The surface covered by this antibody Fv was a patchwork of strands, loops and a short stretch of helix on the protein known as Chromosome 15 open reading frame 40. It offered a mix of charged side chains, hydrophobic groups and exposed backbone.

Target sequence: MPKKAGAASKGKNQSKEPERVPLPLGPVAVDAKGCVTIAIHAKPGSKQSAVTDLTSEAVNIAIAAPPTEGEANTELCRYLSKVLELRKSDVVLDKGGKSREKVVKLLASTTPEEILEKLKKEAEKE

Starting Fv: VH: QVQLVQSGAEVKKPGASVKVSCKAFGYTFTRGLMHWVRQAPGQGLEWVGWINPKTGYKRYAQKFQGRVTMTRDTSISTAYMELSRLRSDDTAVYYCARVKFNTDIGLDSWGQGTMVTVSS VL: DIQMTQSPSSVSASVGDRVTIACQASQYISDNLNWYQQRPGKAPQLLIYKASSLWSGVPSRFSGSGSGTDFTLTINSLQPEDFATYYCQQDDRTPATFGGGTKLEIK

Here is the predicted structure of the unmutated complex.
């Protein structure tokens, strides 16, 4: 159930109960330092930055910046900070600086469910 | 000063369960991710899992899935690890260790370790 | 899961020597690599994080380097108190796997 965070766990044969277990595999995960990460498939050179789709493996994001690496990466992080309602300093590019397959890391206290919900809502704005 | 204080040594028979506690001092318990790491005698470090004390989210190493349960009680700043259906190869020192949220720092504070001995 | 391979498994060296320990990840982990020191009978202690950042109180003779899959811990001017086992650990993703360890023996 994606609406809950921090719930007490319950269950007879599972080691957790909460079933406030994070949603399994998708483009949003948690690393070993407890930071939420987002797998991104980026498309630079677009007219407007937008979340265009979510797949089981990545968030597809059109980026309103030239395909030059520095400009596209800066716009990606700025756009995501707006969508996710986070400070720009809390949204950092972790992997894929020269690739369309990128990973963004969130330095804020949040949950993968909250982040996935915001990304889904943004994708539905078409 | 950050300090993690673990429960005392345990001797168990195969098939039993053990529950190890880790009480945190010197920081806000909900602002650090709690890991559990074990070390069999003469062997290296093996990751068991982590729990987020704020949210209750948890992840276990695949080999322990179904046998380990990690919990916490935030009112007493204490994390717990329970391992069931013990086998002789579960004999190890079990450590709790913390990662501070929103930093790039690794496991910067470790408990003193809890020896769990499983013997017939 | 990411396999972490440390080499050598043990090394014997004299006080004042420079010692280098290698750690290799089976997949790309950026600089998400930590080093721990474990003295006999004690819990491990953080030494280096993010591949090259010294943890608080760690002497400057320790240094770390590397990115991607290949990482190195270097101890310059080895001291008697450096007798310990050293572990690398990736924390790029869960499970946070450790290397097999390198035992440093002082001659």
């Amino acid at each position: 159930m994606p609406k809950k965070a921090g719930a007490a766990s319950k269950g007879k044969n599972q080691s957790k109960e909460p079933e406030r277990v994070p949603l399994p595999l998708g483009p949003v995960a948690v690393d070993a330092k407890g930071c939420v990460t987002i797998a991104i498939h980026a498309k630079p050179g677009s007219k407007q930055s937008a979340v265009t789709d979510l797949t089981s493996e990545a968030v597809n994001i059109a980026i309103a910046a030239p395909p030059t690496e520095g400009e596209a990466n800066t716009e990606l992080c700025r756009y995501l900070s707006k969508v996710l309602e986070l400070r720009k300093s809390d949204v950092v590019l972790d992997k894929g600086g020269k690739s369309r397959e990128k990973v963004v890391k969130l330095l804020a206290s949040t949950t993968p469910e909250e982040i996935l919900e915001k990304l889904k809502k943004e994708a539905e704005k078409e | 000063q950050v300090q993690l204080v673990q429960s005392g040594a345990e001797v168990k028979k195969p098939g039993a369960s053990v529950k190890v506690s880790c009480k945190a001092f010197g920081y806000t318990f909900t602002r650090g991710l709690m890991h559990w790491v074990r070390q069999a005698p003469g062997q290296g470090l093996e990751w068991v899992g982590w729990i987020n004390p704020k949210t209750g989210y948890k992840r276990y190493a695949q080999k322990f899935q179904g046998r380990v349960t990690m919990t916490r009680d935030t009112s007493i700043s204490t994390a717990y690890m329970e391992l069931s259906r013990l086998r002789s190869d579960d004999t190890a020192v079990y450590y709790c260790a913390r990662v501070k949220f929103n930093t790039d720092i690794g496991l910067d504070s470790w408990g003193q370790g809890t020896m769990v001995t499983v013997s017939s | 899961d990411i396999q972490m391979t440390q080499s050598p498994s043990s090394v014997s060296a004299s006080v004042g020597d420079r010692v280098t320990i290698a750690c290799q990840a089976s997949q790309y982990i950026s600089d998400n690599l930590n080093w721990y020191q474990q003295r006999p009978g004690k819990a491990p202690q953080l030494l280096i994080y993010k591949a090259s950042s010294l943890w608080s109180g760690v002497p400057s003779r320790f240094s770390g380097s590397g990115s991607g899959t290949d990482f190195t811990l270097t101890i310059n001017s080895l001291q008697p108190e450096d007798f310990a086992t050293y572990y690398c650990q990736q924390d790029d993703r869960t499970p946070a796997t450790f290397g097999g360890g390198t035992k440093l023996e002082i001659k």

All structures and binding outcomes in this ranked series of variants were computed, and none was measured in the lab. Binder residues carry HC or LC for the heavy or light chain, while unprefixed residues belong to the target. Numbering runs sequentially along each chain. Each round was compared with the best design up to that point, called the reference.

Round 1 introduced HC I105E and LC K50Q, and the binder was predicted to attach about as firmly as before. HC Ile105, in CDR-H3, had only grazed Lys33, and the glutamate found no lasting partner despite its complementary charge. Neither lysine nor glutamine at LC 50 engaged the target. The pose shifted and HC His35 settled against Ala32, but the starting design remained the reference.

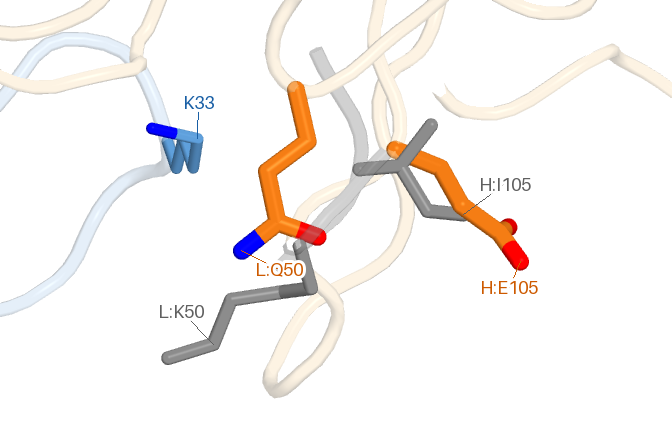
HC I105E and LC K50Q near Lys33, with old side chains in gray, new ones in orange and target residues in blue. Each close-up shows one of several predicted models, with close polar atoms joined by dashes; the text follows the consensus of the predictions, so the two can differ.

In round 2, HC V99Y with LC K50Y seemed strongly unfavorable to predicted binding. HC Val99 had rested against Lys33, which also formed a salt bridge with LC Asp91. The variant could not be placed reliably on the target. A tyrosine at HC 99 may have crowded that lysine, although the mutations were not tested separately.

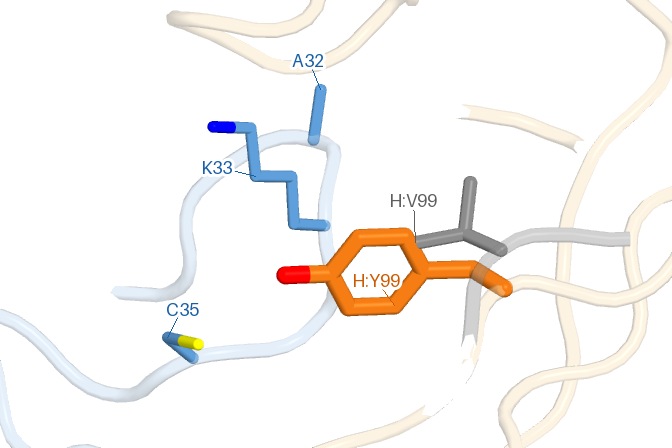
HC V99Y with the target's Ala32, Lys33 and Cys35.

Round 3 paired LC K50Y with LC A96I, which left expected affinity far lower. LC Ala96, in CDR-L3, had just reached Ala32, and no dependable pose emerged for the variant. Isoleucine may have been too bulky there, but LC K50Y, shared with the previous round, was also a suspect.

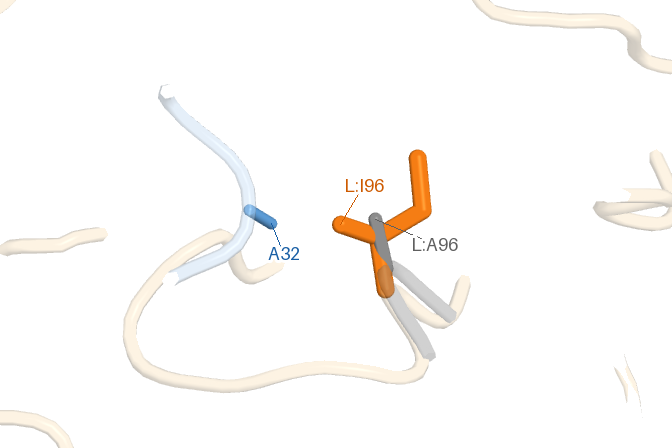
LC A96I beside the target's Ala32.

Carrying HC K54Y and LC R93Y in round 4, the binder was modelled as attaching far less firmly. HC Lys54 had brushed Ser109, and LC Arg93 had sat near the similarly charged Lys95. Removing that repulsion might sound helpful, yet the binding mode became uncertain. The old contacts did not explain the loss.

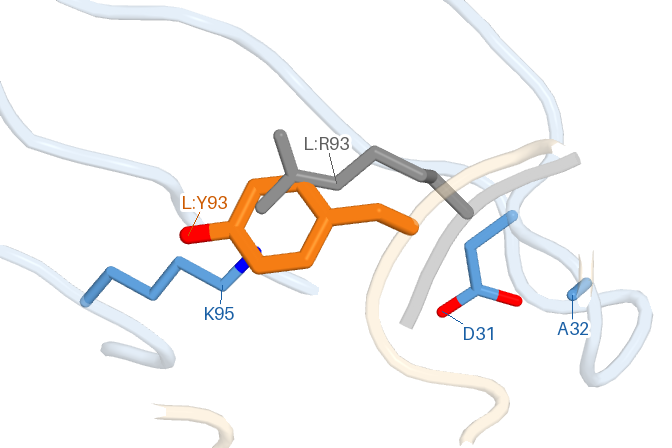
LC R93Y with the target's Asp31, Ala32 and Lys95.

In round 5, LC N32W and LC R93G appeared highly unfavorable to computed binding. LC Asn32, in CDR-L1, had hydrogen-bonded to Lys33, a role that tryptophan's large ring would struggle to fill. Glycine may also have loosened CDR-L3. Without a trustworthy pose, both explanations remained guesses.

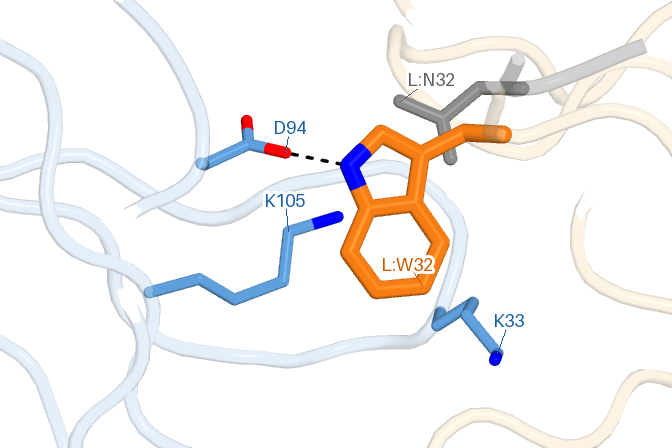
LC N32W with the target's Lys33, Asp94 and Lys105.

Round 6 brought HC G32S and HC V99L, leaving predicted affinity lower. HC Gly32 had made no steady contact, and the variant's placement was unclear. Both larger replacements for HC Val99 had now appeared in losing pairs, suggesting limited room beside Lys33 without proving it.

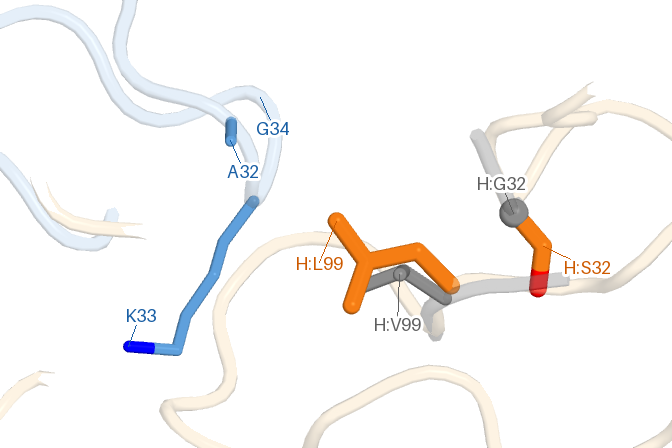
HC V99L and HC G32S with the target's Ala32, Lys33 and Gly34.

With HC R31D and HC I105L in round 7, the binder was expected to attach more firmly. Neither residue at HC 31 held on to the target, and leucine at HC 105 skimmed Lys33 much as isoleucine had. The pose moved, however: the backbone of HC Asp104 gained a hydrogen bond to Lys33, LC Asn32 lost its own, and HC His35 leaned on Ala32. The benefit was probably indirect, perhaps a better seating of CDR-H3. Both mutations entered the reference.

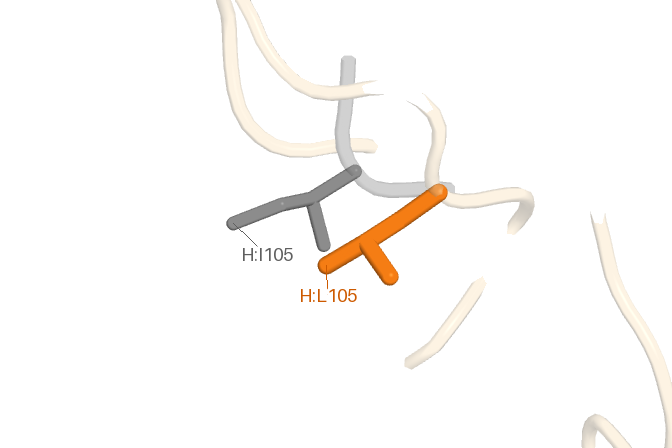
A close view of HC I105L.

In round 8, HC G56A and LC D91N looked unfavorable to modelled binding. HC 56 stayed out of contact either way. LC Asn91 still lay against Lys33, but its neutral amide could not keep the aspartate's salt bridge. Lys33 also lost its contacts with HC Val99 and the HC Asp104 backbone, although it regained LC Asn32. The missing charge was the likeliest cause, and the reference stood.

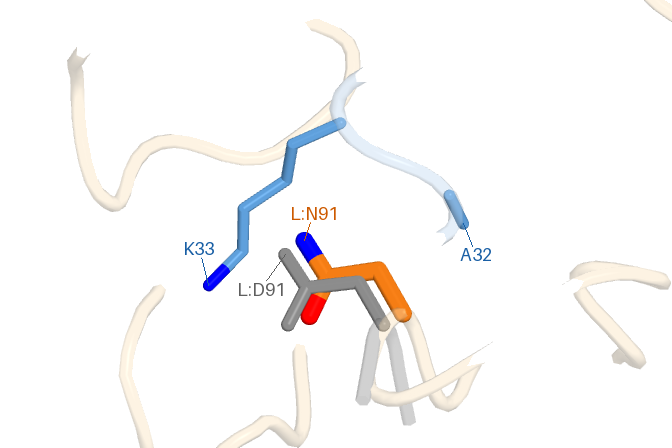
LC D91N with the target's Ala32 and Lys33.

Round 9 combined HC N102G and LC T94L, and computed affinity came out higher. HC Asn102 had pressed against Leu107 and hydrogen-bonded to its backbone, whereas glycine only lightly touched Cys35 and Leu107. LC Thr94 had bonded to the backbone of Val30 and Asp31, and leucine instead laid its nonpolar side chain against Asp31 and Ala32.

Elsewhere, HC Trp50 took over from HC His35 in bonding to the Ala32 backbone and also reached Gly34, while HC Asn52 gained a hydrogen bond to Ser109. Giving up local polar contacts may have let CDR-H2 fit more closely. The pair was carried forward.

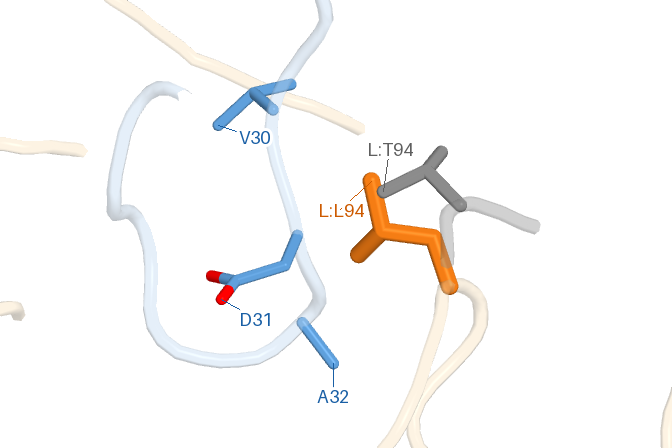
LC T94L with the target's Val30, Asp31 and Ala32.

Given HC K54Y and LC R93F in round 10, the binder was predicted to hold on more firmly. HC Tyr54 touched Ser109 less than the lysine had. LC Phe93 kept the arginine's glancing contact with Ala32 and also brushed Lys95, without bringing a positive charge to it. In the shifted pose, HC His35 replaced HC Leu33 against Lys33 and bonded to its backbone, and HC Trp50 bonded to the Asp31 backbone.

This became the reference. Because the similar pair in round 4 had fared so poorly, the result probably depended on the intervening mutations or on phenylalanine's lack of a hydroxyl.

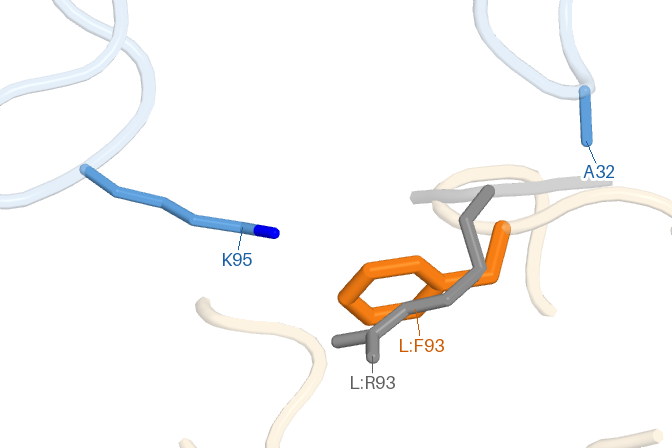
LC R93F with the target's Ala32 and Lys95.

In round 11, HC W50S with LC L94V seemed very damaging to predicted binding. HC Trp50 had covered Val30 and Gly34 while bonding to the backbone of Asp31 and Ala32, the same residues that LC Leu94 lay against. Shrinking both side chains probably stripped away much of the support for this segment, and no convincing pose remained.

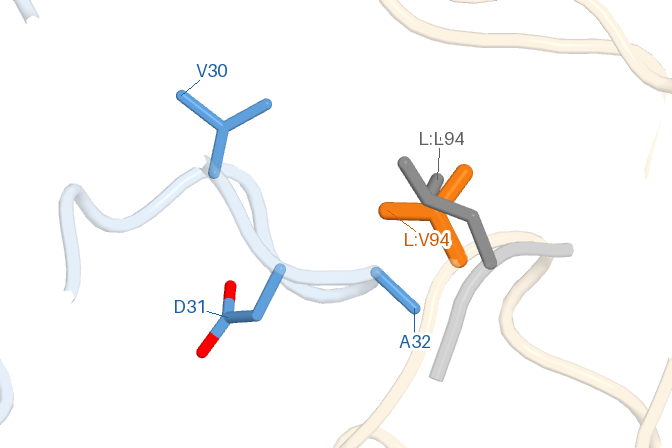
LC L94V with the target's Val30, Asp31 and Ala32.

Round 12 tested HC N52S and HC K58S, which left modelled affinity much lower. The complex was too uncertain to read. HC Lys58 had had no regular partner on the target, so a plausible explanation was that serine at HC 52 was too short to preserve the bond to Ser109.

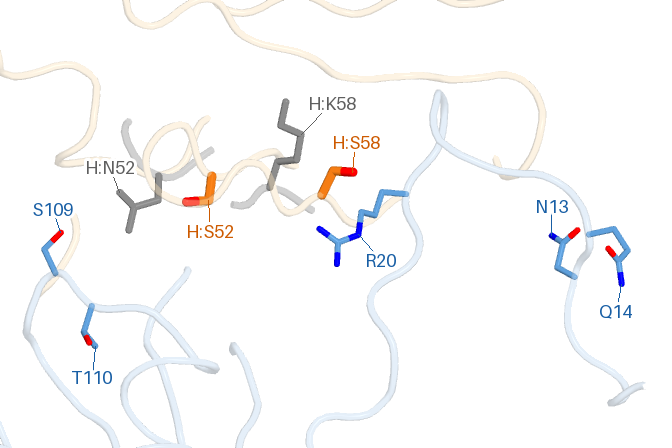
HC K58S and HC N52S with target residues including Arg20, Ser109 and Thr110.

Bearing HC T103Y and LC N32Y in round 13, the binder was expected to attach far more weakly. HC Thr103 had lain at the edge of Leu107, while LC Asn32 by now hydrogen-bonded to Asp94 and Lys105. The variant had no well-defined pose. As in round 5, an aromatic ring at LC 32 may have disrupted a compact polar contact, though HC Tyr103 could also have contributed.

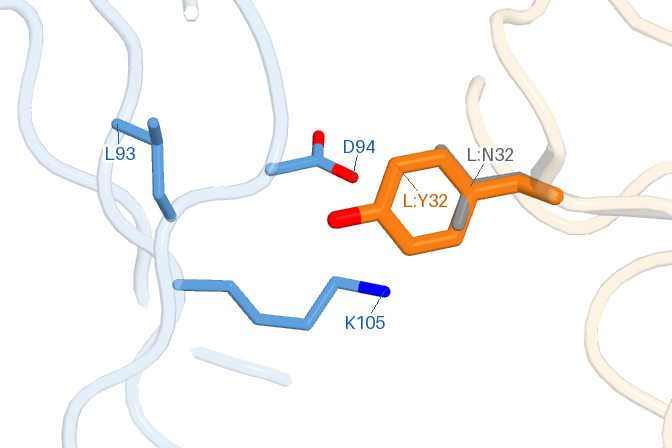
LC N32Y with the target's Leu93, Asp94 and Lys105.

In round 14, HC F101L and LC A96Y appeared sharply unfavorable to computed binding. HC Phe101 had spread over Ala108 and Ser109, and LC Ala96 had sat just within reach of Ala32. With no reliable structure to inspect, lost aromatic surface and crowding at LC 96 were both possible, the latter echoing round 3.

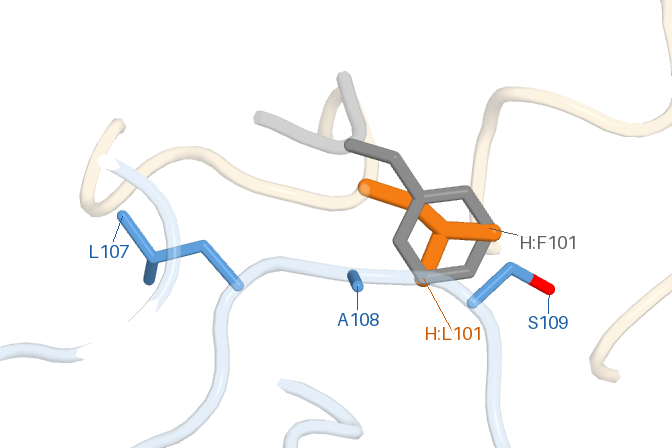
HC F101L with the target's Leu107, Ala108 and Ser109.

The best design overall was the round 10 reference, which ranked far above the start and had a confidently predicted interface. It carried HC R31D, HC K54Y, HC N102G, HC I105L, LC R93F and LC T94L.

Final Fv: VH: QVQLVQSGAEVKKPGASVKVSCKAFGYTFTDGLMHWVRQAPGQGLEWVGWINPYTGYKRYAQKFQGRVTMTRDTSISTAYMELSRLRSDDTAVYYCARVKFGTDLGLDSWGQGTMVTVSS VL: DIQMTQSPSSVSASVGDRVTIACQASQYISDNLNWYQQRPGKAPQLLIYKASSLWSGVPSRFSGSGSGTDFTLTINSLQPEDFATYYCQQDDFLPATFGGGTKLEIK

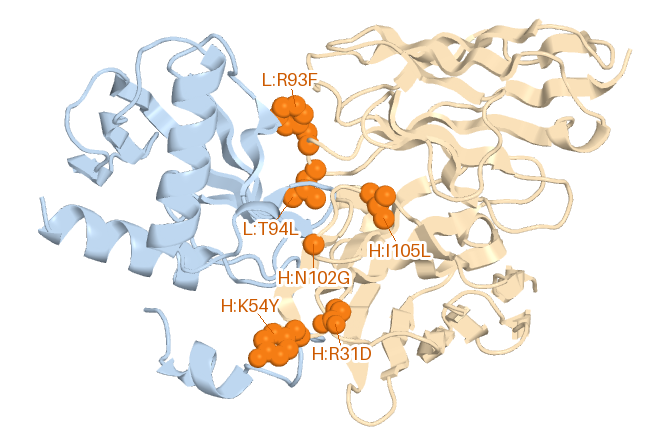
The final complex, with the target in pale blue, the binder in pale orange and side chains that differ from the start as orange spheres.

For this target, the predictions favor a binder that surrounds Lys33 with acidic side chains at LC 91 and HC 104, backed by HC His35, a compact HC Val99 and backbone hydrogen bonds. They favor substantial hydrophobic side chains, HC Trp50 and LC Leu94, along Val30 to Gly34. From Leu107 to Glu113, the preferred arrangement uses the HC Gly102 backbone, the HC Asn52 amide and the rings of HC Phe101 and HC Tyr57. A small polar LC Asn32 suits Asp94 and Lys105, and an acidic LC Asp92 pairs with Lys95.

The predictions argue against adding bulk at HC 99, LC 32 or LC 96, neutralizing LC 91, or trimming HC 50, HC 52, HC 101 or LC 94, with the caution that each of these lessons came from mutations made in pairs.